Student: How does a binder grip a site where an exposed tryptophan sits among lysines and arginines, so that greasy and charged surfaces both need partners? The target is an Rrf2 family transcriptional regulator from a Lentisphaerota bacterium.

Its sequence is: MKISTKGRYGLRVLLDVALHEDDGVVSLRDISRRQAISQKYLWQVVTPLKAAGLLRAVRGTQGGYALARAPADISLHDIVKILEGADSIVDCVGSPDACERSVDCVARGAWLQIEEQLDSALKAVTLKSLVEKQRDFESRCSPTYMI

The starting 94-residue minibinder is: GSKEEKLEELREDFKEFKELFKEKLEEYKESGYSEEEKKNIYTLVDTFLDYMENEIERNPEFSEEEVEEFEKYKEEFERFARENGFEEFLEALQ

Co-folded model of the target and the binder:
């Protein structure tokens, strides 16, 4: 499985919003600046995240985006499925009728097992855990200021 | 920062969105528009309009004439959508 640019940027957008939500709603211009993602690409990434209920739009002078679900309730599995689609590794795994010989395919059994392991691994990673890791990284990489 | 820089960025943003919209329309015309594809385009337009509205409201120093310029862009977009058979986008712009 290969994560697309859309998937990688979608995770970065969600992480950026989560990291800055204590400061309020996050504008797309600020996300663009911090993440070096063009506005054109941001509109395309934000659209499915908004439609899937991971982001909510806020209008006004302080408008932008906020998380629509708690970070603990957003898994990497959710993000990948929304941005990459729900398709299985092979056609016959996710759509049993797509493989004419799915009941006879020993290889299908192996791909099913790998997909289950991948799904479990993706579900184990939450947006909350990534926020915590990012904050921990920043605290180790930021010098203690001395006067 | 300056007002002039913010205005130029928004003009460029609108130009880029027009090109993106044209690309999506051509892509979907070739695929024979499903209702899901129409909804995706509608949501993209709504996302852009939210972005533009918020940026205009965030910059109260824009004159009425400058704000009106962006309203003319919305009207141009509505004409383009109508000419290409996408009256549904007119509802999304309201």
């Amino acid at each position: 499985m290969k994560i697309s640019t859309k998937g990688r940027y979608g995770l970065r957008v969600l992480l950026d919003v989560a990291l800055h939500e204590d400061d309020g709603v996050v504008s797309l211009r600020d996300i663009s600046r911090r993440q070096a993602i063009s506005q054109k690409y941001l509109w395309q990434v934000v659209t499915p995240l908004k439609a899937a209920g991971l982001l909510r739009a806020v209008r006004g002078t302080q408008g932008g985006y906020a998380l629509a679900r708690a970070p603990a309730d957003i898994s990497l599995h959710d993000i990948v499925k929304i941005l990459e689609g729900a398709d299985s590794i092979v056609d016959c795994v996710g759509s049993p009728d797509a493989c004419e010989r799915s009941v006879d395919c020993v290889a299908r059994g192996a791909w099913l097992q790998i997909e289950e392991q991948l799904d479990s691994a993706l579900k184990a990673v939450t947006l909350k855990s990534l926020v915590e890791k990012q904050r921990d990284f920043e605290s180790r990489c930021s010098p203690t200021y001395m006067i | 920062g300056s007002k002039e820089e913010k205005l130029e960025e928004l003009r460029e943003d609108f130009k880029e969105f027009k090109e993106l919209f044209k690309e999506k329309l051509e892509e979907y015309k070739e695929s024979g528009y499903s209702e899901e594809e129409k909804k995706n385009i509608y949501t993209l337009v709504d996302t852009f309009l939210d972005y533009m509205e918020n940026e205009i409201e965030r910059n109260p120093e824009f004159s009425e004439e400058e704000v009106e310029e962006f309203e003319k862009y919305k009207e141009e977009f509505e004409r383009f959508a109508r000419e290409n058979g996408f009256e549904e986008f007119l509802e999304a712009l309201q």

Tutor: Such a site poses a problem of both shape and charge. All structures and binding effects here come from calculation, not measurement. Each trial changes the binder and is compared with the parent sequence, the best design so far.

Student: What about Leu10 to Ile with Glu55 to Arg?

Tutor: Leu10 grazes the target's Arg29, and Glu55 forms a salt bridge with it. The pair is predicted to be very harmful, and no reliable binding arrangement emerges. Charge repulsion is a plausible cause.

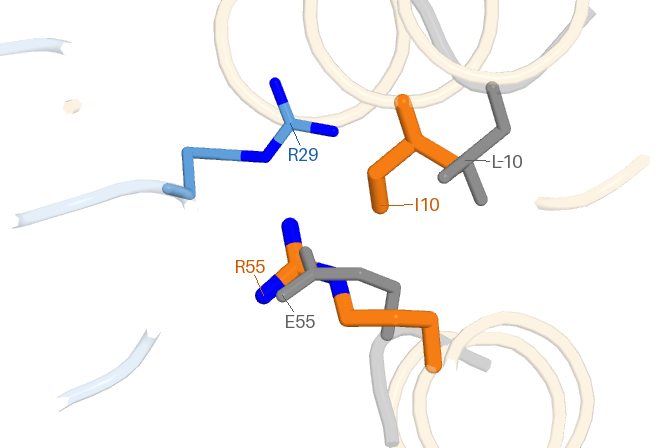
Glu55 to Arg and Leu10 to Ile near target Arg29, with old side chains gray, new ones orange and target residues blue. Throughout, dashed lines are the polar contacts of just the one model drawn; the description keeps to bonds found in a majority of the models.

Student: Glu9 to Phe with Glu23 to Leu?

Tutor: These glutamates pair with the target's Arg29 and Lys40, respectively. The calculation disfavors replacing them. Phe9 only brushes Arg29 and Leu23 has no lasting contact, so the lost charge pairing probably matters.

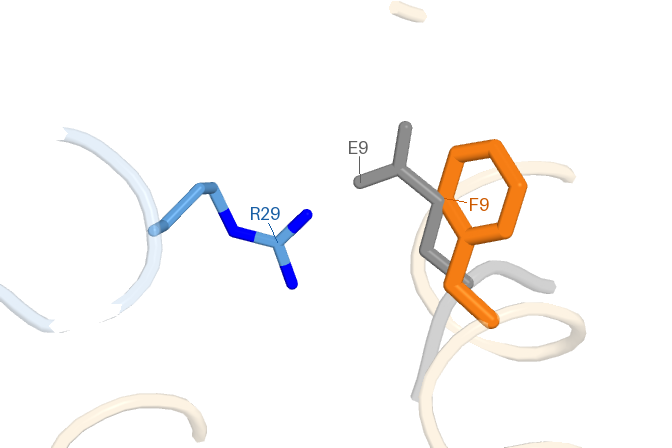
Glu9 to Phe beside target Arg29.

Student: Tyr33 to Gly with Phe48 to Tyr?

Tutor: Tyr33 lies in a loop with no regular target contact, while Phe48 rests against the target's Trp43. This is predicted to be helpful, and both changes enter the parent sequence. Tyr48 still meets Trp43 and Gly33 stays off the interface, so the contacts leave the gain unexplained.

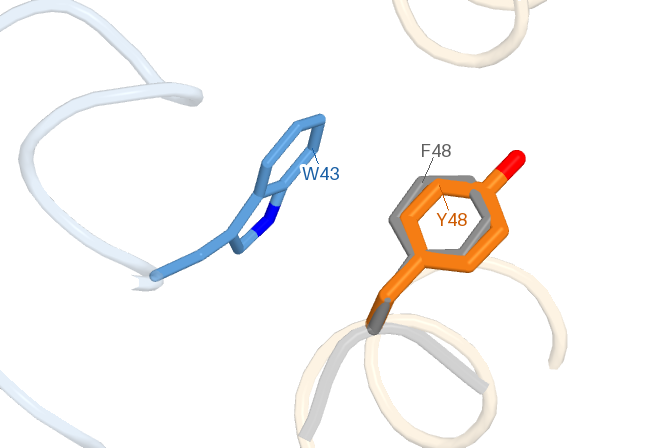
Phe48 to Tyr beside target Trp43.

Student: Leu44 to Met with Asp50 to Asn?

Tutor: Leu44 lies against the target's Trp43, and Asp50 bridges its Lys50 and Arg59. The calculation strongly disfavors the pair. Met44 meets target Thr47 instead, and neutral Asn50 hydrogen-bonds to Arg59 without either salt bridge. The binder's own Thr47 also loses its hydrogen bonds, so the damage may be widespread.

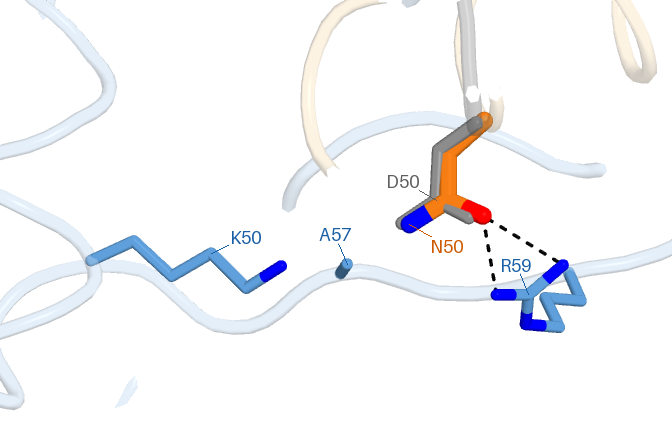
Asp50 to Asn with target Lys50, Ala57 and Arg59.

Student: Tyr51 to Trp with Glu53 to Asp?

Tutor: Tyr51 nestles among the target's Leu28, Gln39 and Trp43 and hydrogen-bonds to its Arg29, while Glu53 pairs with its Arg59. These changes are predicted to be very harmful. Asp53 keeps its bridge and Trp51 its packing, but that hydrogen bond goes, along with several neighbors' contacts. The larger ring may push the helix out of place.

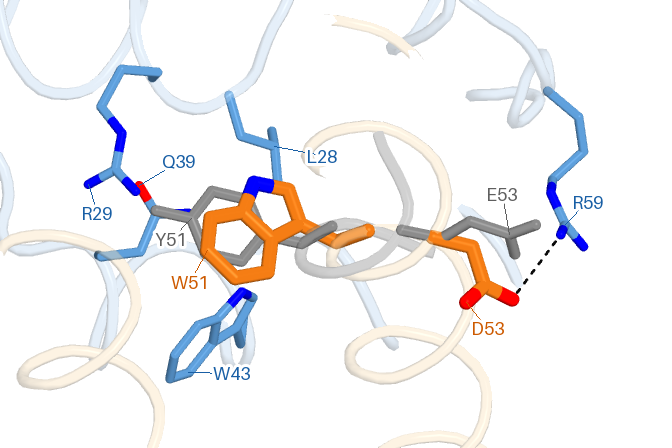
Tyr51 to Trp and Glu53 to Asp with target Leu28, Arg29, Gln39, Trp43 and Arg59.

Student: Glu53 to Leu with Arg58 to Phe?

Tutor: Glu53 has that bridge to target Arg59, and Arg58 hydrogen-bonds to the backbone of target Gly63. The result is disfavored by the calculation. Both new side chains lean on the target's loop, but binder Glu57 loses its hold there. Nonpolar contact seems a poor substitute for the polar bonds.

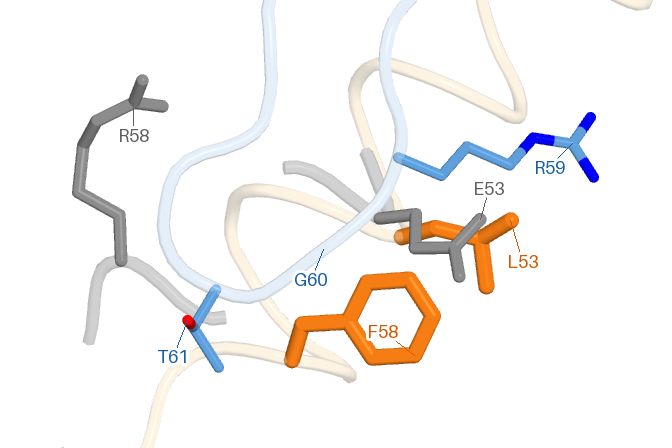
Arg58 to Phe and Glu53 to Leu with target Arg59, Gly60 and Thr61, the old binder laid onto the new pose.

Student: Glu16 to Asp with Leu44 to Ala?

Tutor: Glu16 skims the target's Lys40, and Leu44 contacts its Trp43. The combination is predicted to be very harmful. Asp16 settles against Lys40, but Ala44 no longer reaches Trp43, and binder Thr47 loses that contact too. Shortening the leucine probably leaves a gap.

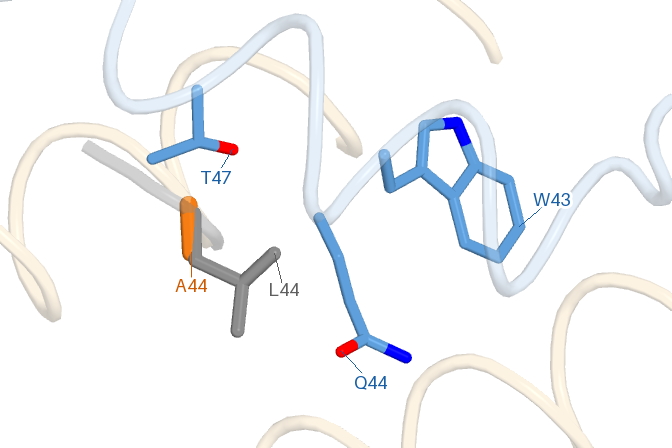
Leu44 to Ala with target Trp43, Gln44 and Thr47.

Student: Phe17 to Val with Thr43 to Asn?

Tutor: Phe17 sits against the target's Trp43, and the binder's Thr43 against the target's Thr47. The calculation strongly disfavors this. Val17 still reaches Trp43, but Asn43 makes only glancing contact and binder Leu44 comes away from the tryptophan. Some contacts with the target's loop appear, so the binder may have shifted.

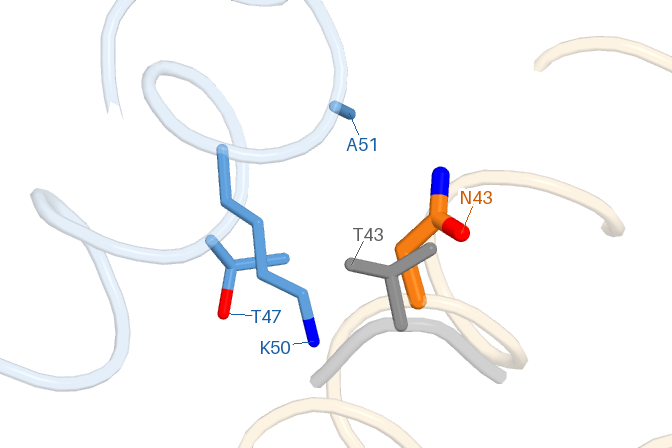
Thr43 to Asn with target Thr47, Lys50 and Ala51.

Student: Phe17 to Met with Leu20 to Phe?

Tutor: Phe17 covers target Trp43, and Leu20 lies along target Lys40 and Gln44. Together the changes are predicted to be very harmful, leaving the binder's placement uncertain. Losing one ring or crowding in another could be responsible.

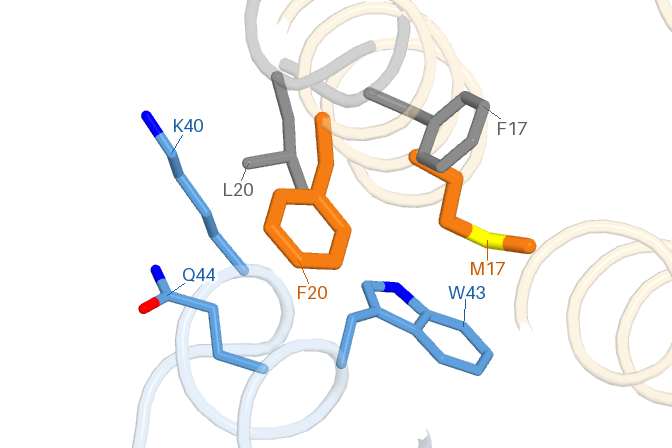
Leu20 to Phe and Phe17 to Met with target Lys40, Trp43 and Gln44.

Student: Glu16 to Thr with Leu44 to Ile?

Tutor: Glu16 just reaches the target's Lys40, while Leu44 meets its Trp43. This pair is disfavored by the calculation. Thr16 rests on Lys40, and Ile44 contacts target Thr47 instead of Trp43. Methionine and alanine missed the tryptophan too, suggesting that leucine's shape matters beyond its greasiness.

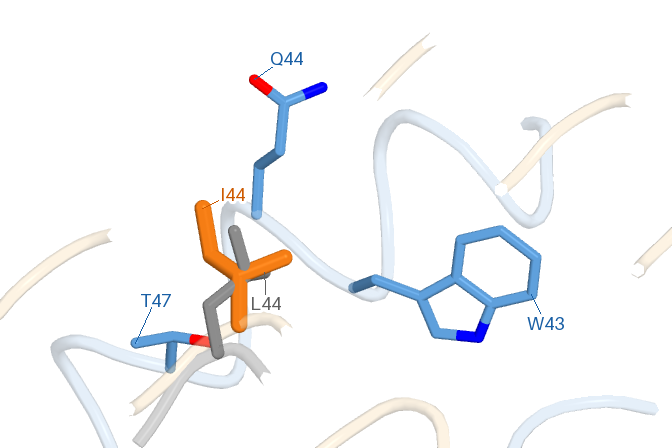
Leu44 to Ile with target Trp43, Gln44 and Thr47.

Student: Tyr51 to Phe with Phe89 to Tyr?

Tutor: Tyr51 sits among target Leu28, Gln39 and Trp43 and hydrogen-bonds to target Arg29, while Phe89 is off the interface. The calculation favors these changes, and the parent sequence takes both. Phe51 keeps those neighbors and now lies against Arg29, so the hydroxyl appears dispensable. Tyr89 makes no lasting target contact, though it could contribute through the fold.

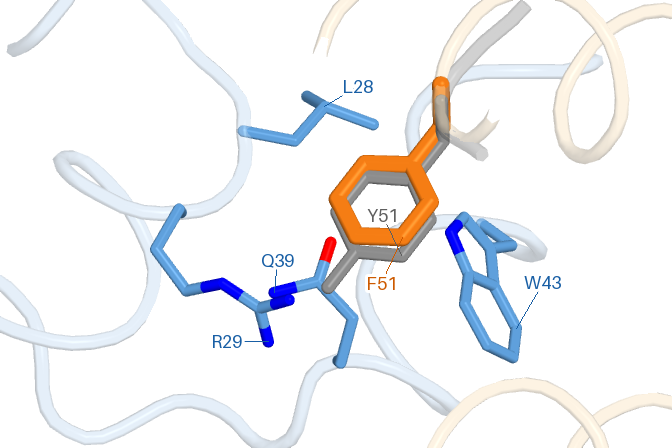
Tyr51 to Phe with target Leu28, Arg29, Gln39 and Trp43.

Student: Phe17 to Trp with Glu55 to Gln?

Tutor: Phe17 contacts the target's Trp43, and Glu55 pairs with its Arg29. The outcome is predicted to be very harmful, with no dependable complex. Extra bulk or the missing charge could explain it.

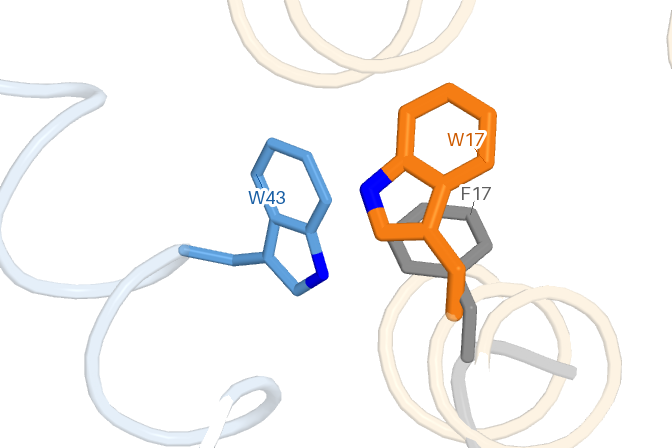
Phe17 to Trp beside target Trp43.

Student: Asp46 to Tyr with Glu57 to Leu?

Tutor: Asp46 pairs with the target's Lys50. Glu57 lies along its Gly60 and Thr61, hydrogen-bonding to the Gly60 backbone. The calculation strongly disfavors the pair. Tyr46 only grazes Lys50 and Arg59, and Leu57 loses touch with the target, probably because neither can reproduce a carboxylate's bonds.

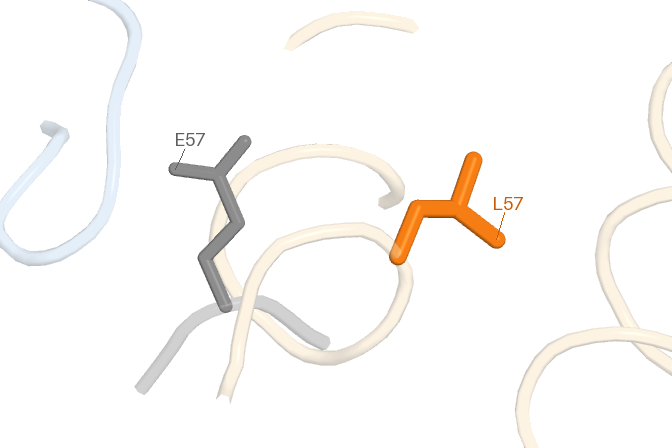
A close-up of Glu57 to Leu, the old binder laid onto the new pose.

Student: Glu9 to Gln with Asp46 to Tyr?

Tutor: Glu9 bridges target Arg29 and Arg33, and Asp46 bridges target Lys50. This is predicted to be harmful. The new residues only brush Arg29 and Lys50, respectively. Glutamine preserves glutamate's shape, so charge looks important, although the tyrosine may share the blame.

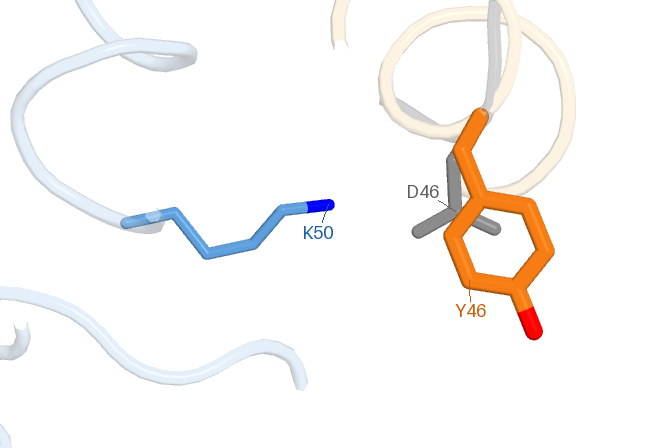
Asp46 to Tyr beside target Lys50.

Student: Leu10 to Phe with Leu44 to Ile?

Tutor: Leu10 is in light contact with the target's Arg29, while Leu44 lies against its Trp43 and Thr47. These changes are strongly disfavored by the calculation. Phe10 gains contact with Arg29, but Ile44 again misses Trp43, and binder Thr47 loses its hydrogen bond to target Lys50. Those losses may outweigh the gain.

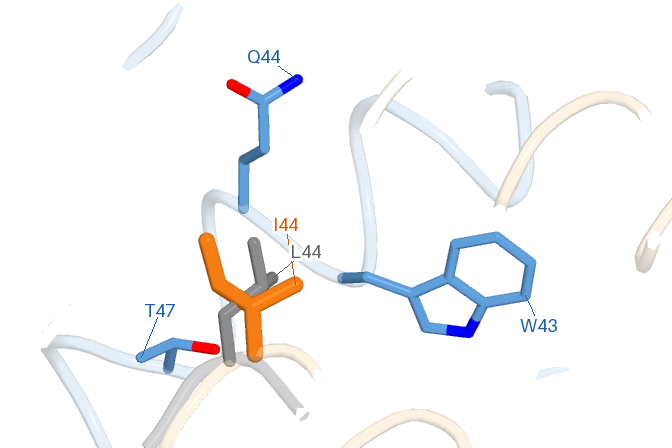
Leu44 to Ile with target Trp43, Gln44 and Thr47.

Student: Asp46 to Gln with Phe51 to Ser?

Tutor: Asp46 pairs with target Lys50, and Phe51 fills the space among target Leu28, Arg29, Gln39 and Trp43. The pair is predicted to be harmful. Both replacements make only faint contacts, and binder Glu55 loses its bridge to Arg29. Serine is probably too small for that space.

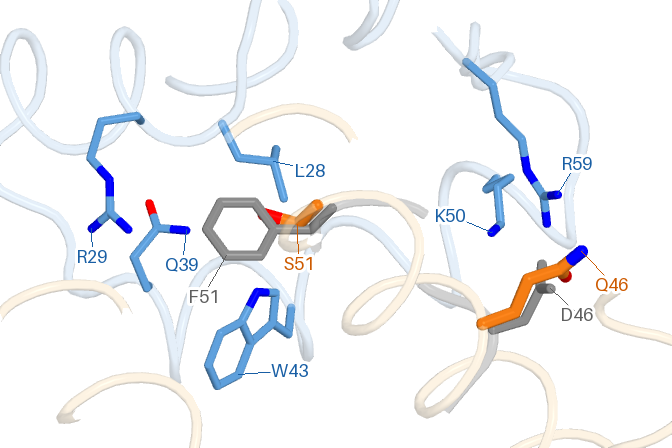
Phe51 to Ser and Asp46 to Gln with target Leu28, Arg29, Gln39, Trp43, Lys50 and Arg59.

Student: Glu16 to Asp with Asn40 to Tyr?

Tutor: Glu16 skims the target's Lys40 and Trp43, and Asn40 skims its Thr47. The calculation favors this, so both join the parent sequence. Asp16 now rests against Lys40 and Tyr40 against Thr47, plausibly tightening the interface's rim. Asp16 appeared in a disfavored pair earlier, which points to Ala44 as the problem there.

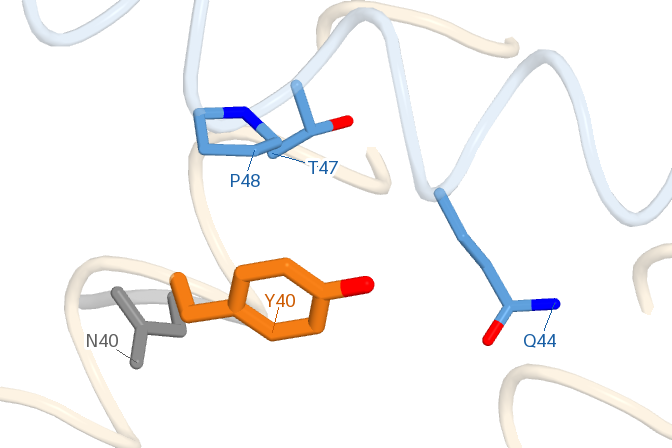
Asn40 to Tyr with target Gln44, Thr47 and Pro48.

Student: Leu20 to Phe with Phe51 to Trp?

Tutor: Leu20 contacts the target's Lys40 and Gln44, and Phe51 its Leu28, Arg29, Gln39 and Trp43. Enlarging both is predicted to be very harmful, and no trustworthy arrangement results. Each change also appeared in an earlier disfavored pair, consistent with crowding.

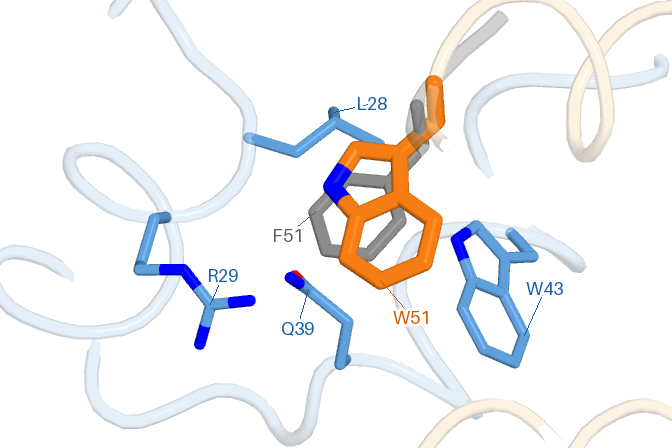
Phe51 to Trp with target Leu28, Arg29, Gln39 and Trp43.

Student: Which design comes out best?

Tutor: The one carrying Asp16, Gly33, Tyr40, Tyr48, Phe51 and Tyr89. The calculation strongly favors it over the start, and its interface is confidently predicted.

Its sequence is: GSKEEKLEELREDFKDFKELFKEKLEEYKESGGSEEEKKYIYTLVDTYLDFMENEIERNPEFSEEEVEEFEKYKEEFERFARENGFEEYLEALQ

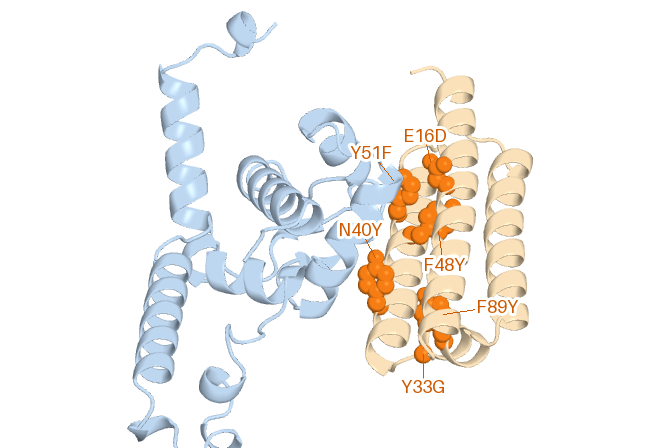
The whole final complex, with the target pale blue, the binder pale orange and side chains that differ from the start as orange spheres.

Student: So what does this target want?

Tutor: The changes come in pairs, so individual preferences are inferred. The predictions favor a closely fitted cluster around target Trp43, made of binder Phe17, Leu44, Thr47, Tyr48 and Phe51. At the rim they favor binder Asp16 and Leu20 against target Lys40, and binder Thr43 and Tyr40 against target Thr47.

They also favor acidic partners for the positive charges: binder Glu9, Asp13 and Glu55 for target Arg29, Glu23 for target Lys40, and Asp46 and Asp50 for target Lys50, with Asp50 also reaching target Arg59. Binder Asn54, Glu57 and Arg58 supply polar side chains along the target's loop from Val58 to Gly63.

The predictions argue against neutralizing or reversing those acids, making the loop contacts greasy, replacing binder Phe17 or Leu44, enlarging Leu20, or putting a side chain as large as tryptophan or as small as serine at binder position 51.